The target is a bacterial ferredoxin.

Target sequence: MPYVITEACISVKDKSCVDVCPVDCIYEGADQLYIHPDECIDCGACEPECPVTAIFPEEDVPVQLKSFIGKNKDVFNGENPPGRPTR

Starting minibinder: PPNPGFSARDVLRILERERRRFAGYPEIARSLSLLARELARHPSMSIDRVVAAVARRDGVPEKMALTTRAMLRRPMQ

A model of the two together, with the target as the first chain:
Amino acid sequence: MPYVITEACISVKDKSCVDVCPVDCIYEGADQLYIHPDECIDCGACEPECPVTAIFPEEDVPVQLKSFIGKNKDVFNGENPPGRPTR
Amino acid sequence: PPNPGFSARDVLRILERERRRFAGYPEIARSLSLLARELARHPSMSIDRVVAAVARRDGVPEKMALTTRAMLRRPMQ
């Protein structure tokens, strides 16, 4: 199960999670960071690094935030997919 | 200080579990194995110091050291 970045990341975009991703599957969208669901290896390293607690394993996403599961997938298939994080 | 509520033995048990889980990812598995070896040799050393020693002594890339340290910060059970 991949990890999913949810609502609390919007406009915060803290990049500490990017630094610890061993497969570099965390991408930067205009609004928030996104984990690529097909590239994620389920290591969990990103979750404790998020200062706003926005990251959950897909199976643990709160009911009110489940739309972010679909958002995280759809953004990579859209017209303007997230790119590599800027540093 | 080490992870709150965790002895060196508890941390070693977690490291071995995660090493087996990530056996298919050699870079992660190697980093976890090196952390376990260093902690076993120095069981009173804080996890942060163990990570720093492994990164410096064994040439583990800084990113991989940060990744494996973060994996240990997840809620334990």

The structures and binding effects described here all come from computation, and none has been measured.

## Trial 1: Ala70 and Pro75

Ala70→Gly and Pro75→Ala, both in the binder's fourth helix, send computed binding sharply up. Ala70 rests against target Val20, Ala45 and Glu49, whereas glycine only grazes Gly44, Ala45, Pro48 and Glu49. Binder Arg69 also gains a salt bridge to target Glu49. Position 75 makes no steady contact in either form.

Removing a methyl group may let the helix sit more comfortably, and replacing proline may steady its end, but the two effects cannot be separated. This variant becomes the current lead.

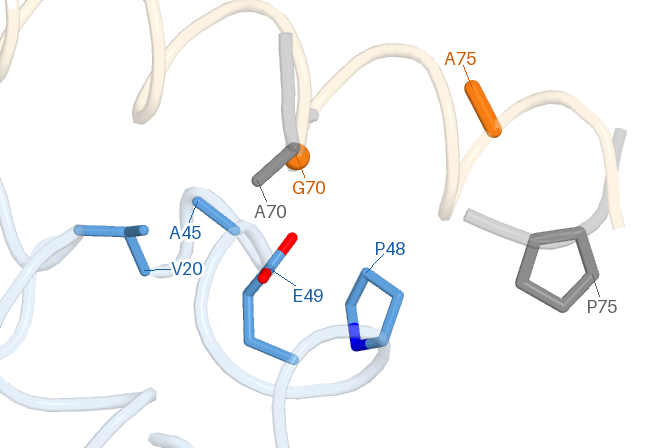
Ala70→Gly and Pro75→Ala, with old side chains in gray, new ones in orange, and target Val20, Ala45, Pro48 and Glu49 in blue. The close-ups each come from a single predicted structure, whose polar contacts are dashed; the discussion ignores those that don't recur across predictions.

## Trial 2: Leu15 and Leu72

With Leu15→Ile in the first helix and Leu72→Val in the fourth, the design is predicted to bind worse, and the current lead stands. Neither position holds a target contact before or after. Both new side chains branch at the β-carbon, which helices accommodate less readily than leucine, so the cost may lie in the binder's own fold.

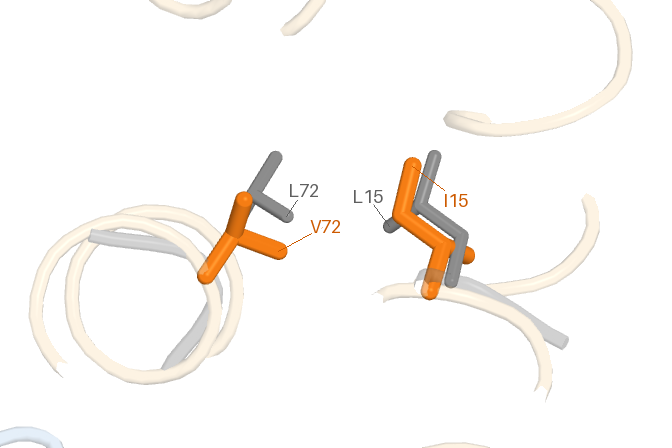
Leu15→Ile and Leu72→Val, with no target residue near enough to draw.

## Trial 3: Lys63 and Met71

Lys63→Gln and Met71→His bring computed binding down steeply and are discarded. In the current lead, these fourth-helix residues do different jobs. Lys63 lies against target Asp19, hydrogen-bonds to the Cys21 backbone and forms a salt bridge with Asp24, while Met71 covers target Cys43 and Ala45.

The variant cannot be placed reliably on the target. Glutamine lacks the charge for the salt bridge, and histidine is more polar and less pliable than methionine, so either could be responsible.

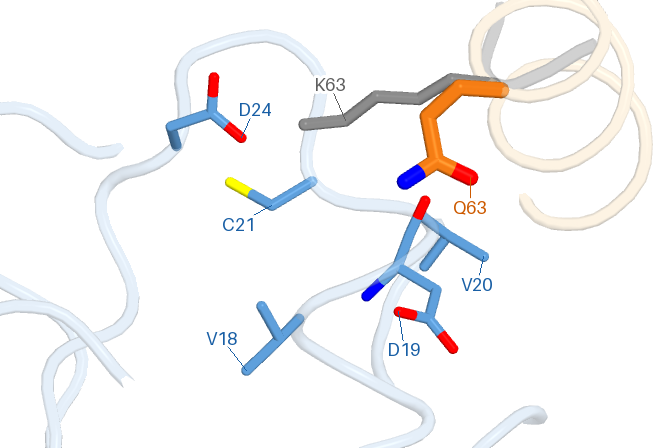
Lys63→Gln, overlaid on the earlier design's pose, with target Val18, Asp19, Val20, Cys21 and Asp24.

## Trial 4: Lys63 and Gln77

The variant carrying Lys63→Arg and Gln77→Arg is predicted to bind worse and is set aside. Arg63 retains the salt bridge to target Asp24 and hydrogen-bonds to the backbones of Asp19 and Cys21. At the binder's C-terminus, Arg77 turns a glancing contact with target Glu47 into a salt bridge. These contacts look favorable and do not explain the decline.

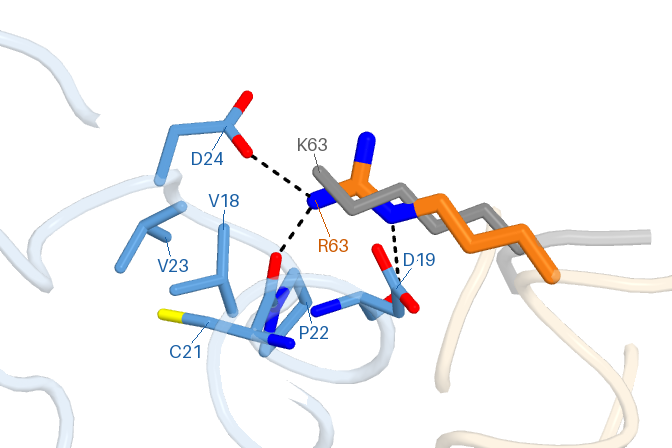
Lys63→Arg beside target Val18, Asp19, Cys21, Pro22, Val23 and Asp24.

## Trial 5: Arg21 and Gly70

After Arg21→Gln and Gly70→Asn, computed binding goes down, and neither is kept. Arg21, in the first helix, holds target Asp42 by a salt bridge and a backbone hydrogen bond, but glutamine scarcely reaches it. Asn70 fits against target Ala45 and Pro48, hydrogen-bonding to the Ala45 backbone and to Glu49. Meanwhile binder Arg73 loses its packing against target Pro48 and its salt bridge to Glu49, so the larger residue at 70 may gain contacts at a neighbor's expense.

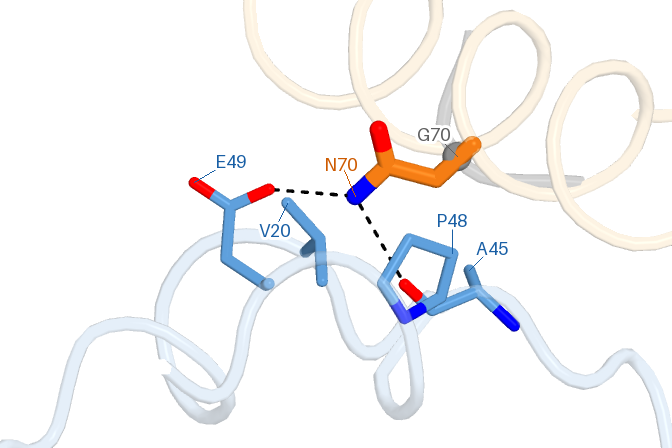
Gly70→Asn with target Val20, Ala45, Pro48 and Glu49.

## Trial 6: Phe22 and Arg69

Phe22→Leu with Arg69→Asp is predicted to bind far worse, leaving the current lead in place. Phe22, in the first helix, lies against target Ile41 and Cys43, and Arg69 pairs with target Glu49. No dependable pose emerges for the variant. Aspartate would put a negative charge near that glutamate, a plausible source of repulsion, although the smaller leucine may contribute too.

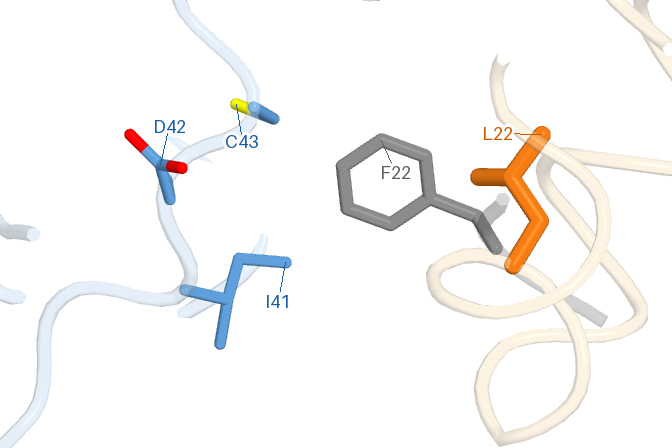
Phe22→Leu, superimposed on the earlier design's pose, with target Ile41, Asp42 and Cys43.

## Trial 7: Phe22 and Thr67

Combining Phe22→Arg and Thr67→Met drives computed binding far down, and both are dropped. Thr67, in the fourth helix, hydrogen-bonds to the backbone of target Val20 and touches Pro22. Methionine is longer and has no hydroxyl, while arginine at 22 would bring a charge to the nonpolar patch at target Ile41 and Cys43. Either mismatch could matter, but the variant's placement is too uncertain to tell.

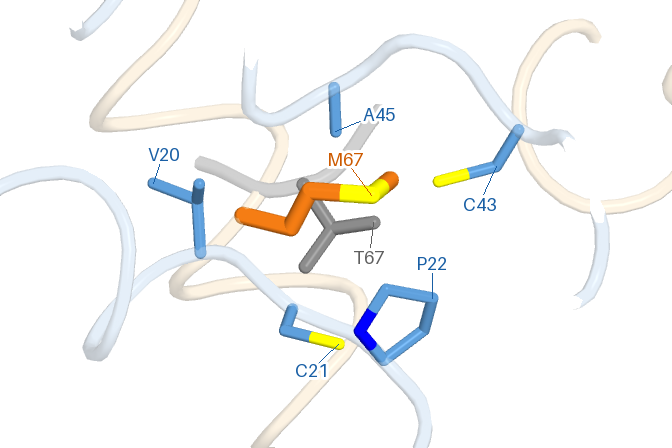
Thr67→Met with target Val20, Cys21, Pro22, Cys43 and Ala45.

## Trial 8: Phe22 and Leu66

Phe22→Lys and Leu66→Trp yield a design predicted to bind much worse, so the current lead is unchanged. Again the modelled complex is unreliable. Lysine replaces the ring against target Ile41 and Cys43 with a charged chain. Leu66, in the fourth helix, only brushes target Val20, yet that need not mean there is room for a bulky indole.

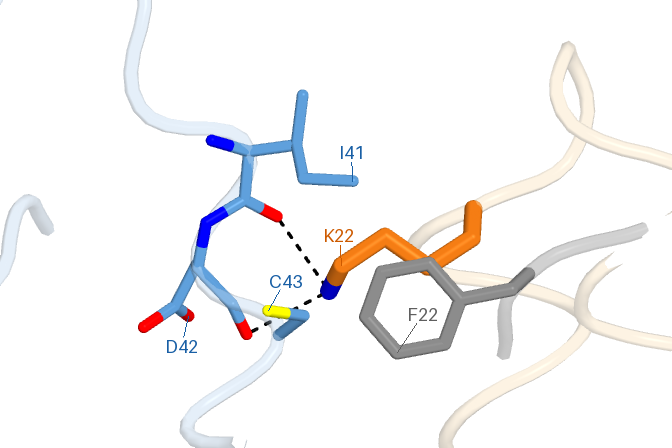
Phe22→Lys near target Ile41, Asp42 and Cys43.

## Trial 9: Phe22 and Ser33

With Phe22→Met and Ser33→Ala, computed binding stays about level, and the variant is not adopted. Met22 keeps the contact with target Cys43 but gives up Ile41. Binder Arg21 trades its salt bridge to target Asp42 for a hydrogen bond to the Cys43 backbone, and binder Leu66 settles against target Val20. Position 33, in the second helix, has no lasting contact either way. The gains and losses may roughly cancel.

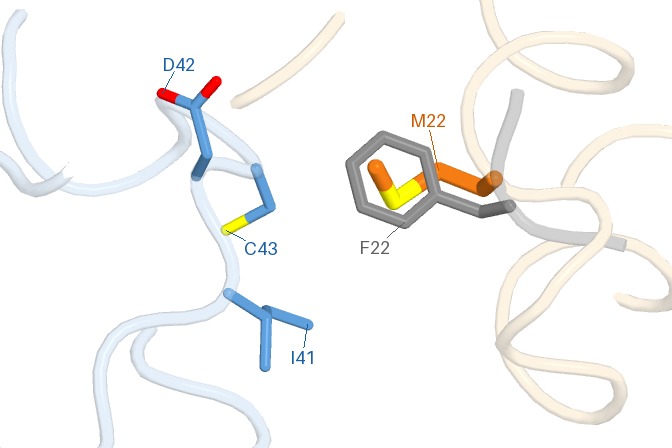
Phe22→Met beside target Ile41, Asp42 and Cys43.

## Trial 10: Lys63 and Thr67

The pair Lys63→Met and Thr67→Val is predicted to bind far worse and is rejected. Both mutations roughly preserve size while removing a polar group. Methionine cannot reproduce lysine's bonds to target Asp24 and the Cys21 backbone, and valine has no hydroxyl to offer the target's Val20 backbone. With no trustworthy pose to inspect, the likely inference is that shape alone is insufficient at one or both sites.

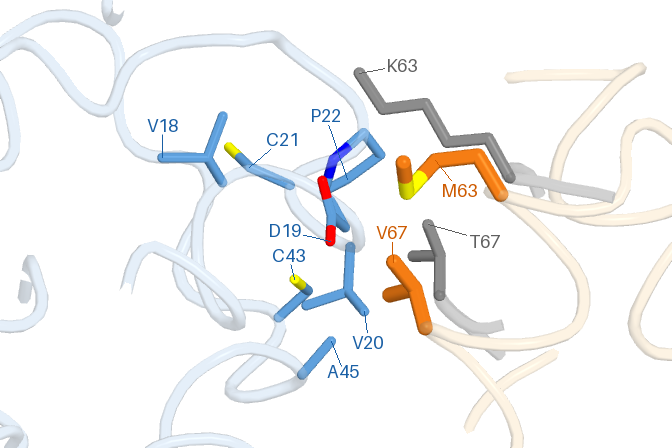
Thr67→Val and Lys63→Met, laid onto the earlier design's pose, with target Val18, Asp19, Val20, Cys21, Pro22, Cys43 and Ala45.

## Trial 11: Phe22 and Ser44

When Phe22→Met is paired with Ser44→Arg, computed binding goes up, and both enter the current lead. Much as in trial 9, Met22 touches target Cys43 but not Ile41, binder Arg21 exchanges its salt bridge for a bond to the Cys43 backbone, and binder Leu66 meets target Val20.

The two trials differ only at binder positions 33 and 44, which points to gaining Arg44, keeping Ser33, or both. Loop position 44 has no steady target contact before or after, though a positive charge might attract this acidic target from a distance.

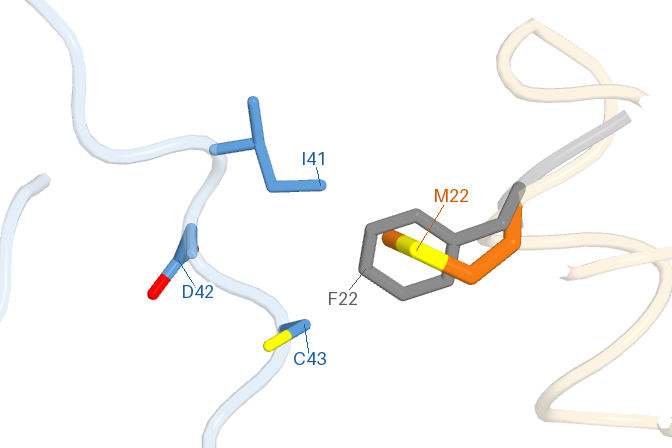
Phe22→Met with target Ile41, Asp42 and Cys43.

## Trial 12: Ile14 and Ser33

Ile14→Met and Ser33→Ala take computed binding down by a wide margin and are not retained. Neither site, in the first and second helices respectively, engages the target in either form. Elsewhere, binder Arg69 loses its salt bridge to target Glu49, while binder Lys63 gains a hydrogen bond to the target's Asp19 backbone. Altered packing within the binder may shift the fourth helix, though the evidence is indirect.

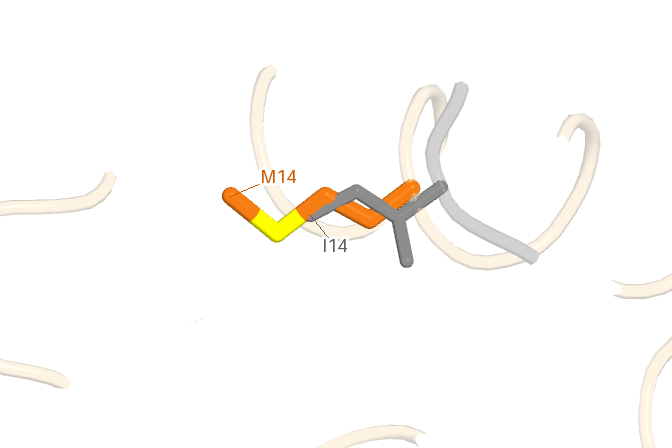
Ile14→Met, with no target residue within drawing range.

## Trial 13: Tyr25 and Leu66

A design with Tyr25→Leu and Leu66→Ile is predicted to bind much worse, and the current lead holds. Loop residue 25 still touches target Ile41. Leu66 by now lies against both Asp19 and Val20 of the target, and isoleucine keeps only Val20. Binder Lys63 again gains its bond to the Asp19 backbone as binder Arg69 loses target Glu49. Both replacements are hydrophobic, so side-chain shape may matter as well as nonpolar character.

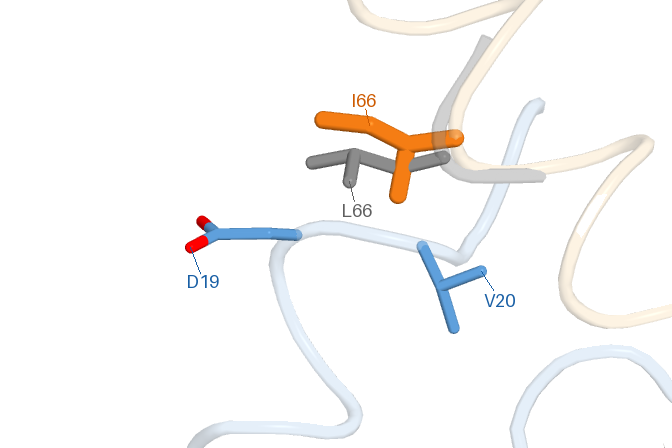
Leu66→Ile next to target Asp19 and Val20.

## Trial 14: Tyr25 and Val60

Two loop mutations, Tyr25→His and Val60→Ile, move computed binding down and are left behind. Histidine preserves the contact with target Ile41, although its smaller, more polar ring may suit that side chain less well. Position 60 has no stable target contact in either design. Once more, binder Lys63 gains the bond to target Asp19 while the salt bridge from binder Arg69 to target Glu49 disappears, a recurring loss that may contribute.

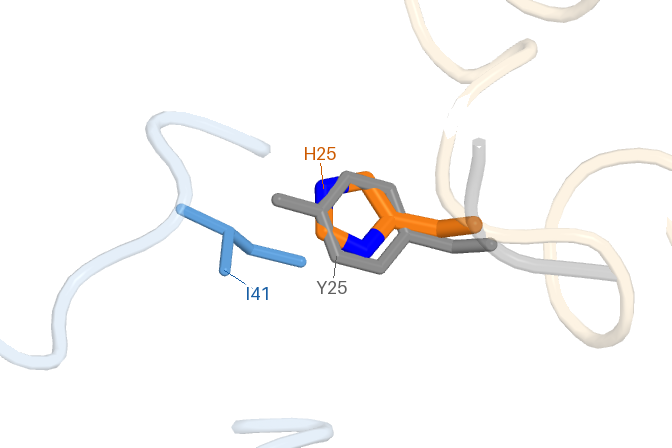
Tyr25→His beside target Ile41.

## Trial 15: Val11 and Val54

With Val11→Ile in the first helix and Val54→Ala in the third, the design is predicted to bind better and becomes the current lead. Neither position has a steady target contact before or after. Binder Lys63 gains the hydrogen bond to the target's Asp19 backbone, this time with binder Arg69 still paired. That bond also appears in the three preceding trials, so it cannot alone explain the gain. One larger and one smaller side chain may adjust the binder's internal packing.

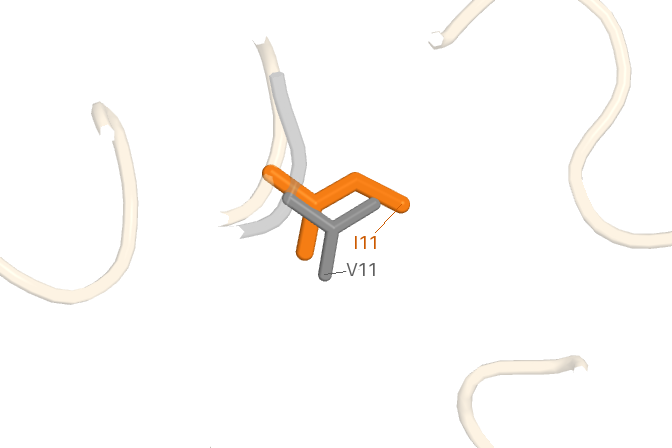
Val11→Ile, with no target residue close enough to show.

## Trial 16: Arg21 and Gln77

Following Arg21→Leu and Gln77→Ile, computed binding goes down heavily, and neither is carried forward. Arg21 hydrogen-bonds to the backbones of target Asp42 and Cys43, whereas leucine finds no steady partner. Gln77, which in the current lead hydrogen-bonds to target Glu47, gives way to an isoleucine that merely skims Pro48. The lost polar bonds probably account for the decline, in unknown shares.

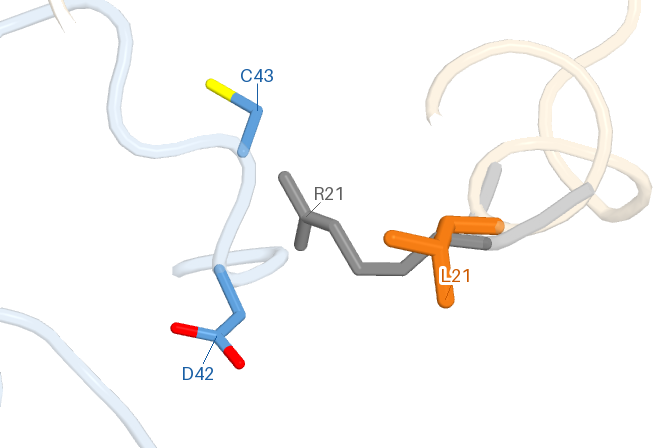
Arg21→Leu with target Asp42 and Cys43.

## Trial 17: Lys63 and Gln77

Lys63→His together with Gln77→Ser is predicted to bind far worse, so the current lead remains. The variant has no well-defined position on the target. Histidine, shorter than lysine and mostly neutral, seems poorly suited to linking target Asp24 with the Asp19 and Cys21 backbones. Serine may likewise fall short of target Glu47.

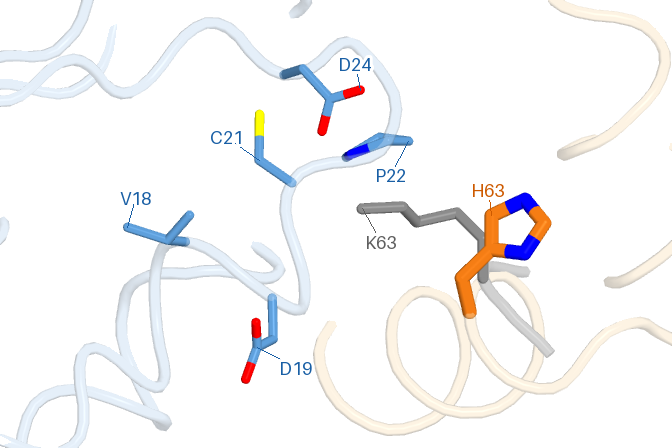
Lys63→His with target Val18, Asp19, Cys21, Pro22 and Asp24.

## The resulting design

The best design comes from trial 15 and is predicted to bind far better than the starting minibinder. It carries Val11→Ile, Phe22→Met, Ser44→Arg, Val54→Ala, Ala70→Gly and Pro75→Ala.

Final sequence: PPNPGFSARDILRILERERRRMAGYPEIARSLSLLARELARHPRMSIDRVVAAAARRDGVPEKMALTTRGMLRRAMQ

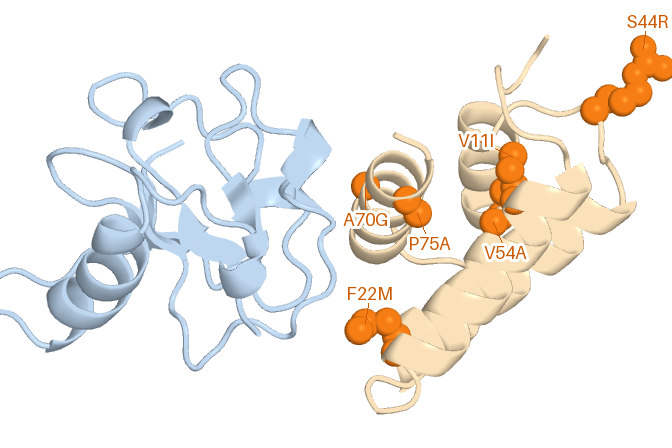
The whole final complex, with the target in pale blue, the binder in pale orange and the side chains that differ from the start as orange spheres.

## What the predictions favor

The predictions favor a binder that surrounds a nonpolar center with positive charges and hydrogen-bond donors, mostly on the fourth helix. Binder Lys63 engages target Asp24 and the nearby backbone, Thr67 bonds to the target's Val20 backbone, and Arg69 and Arg73 pair with target Glu49. Binder Arg74 reaches target Tyr3, Gly44 and Pro48, and Gln77 meets target Glu47. From the first helix, Arg21 bonds to the backbones of target Asp42 and Cys43.

The nonpolar contacts come from binder Leu66 on target Val20, Met71 on target Cys43 and Ala45, Tyr25 on target Ile41, and the untested Ile28 and Met64 on target Pro22. Binder position 22 accepts methionine or phenylalanine, and Gly70 with Ala75 is favored as a pair.

Because the mutations come in pairs, the cautions about single binder positions are provisional. Computed binding goes down in every variant that replaces Lys63, even with arginine, and in those that replace Arg21, Tyr25, Leu66 or Thr67, put a charge at 22, or reverse the charge at 69. Positions away from the interface also need care, since mutations there move computed binding in both directions.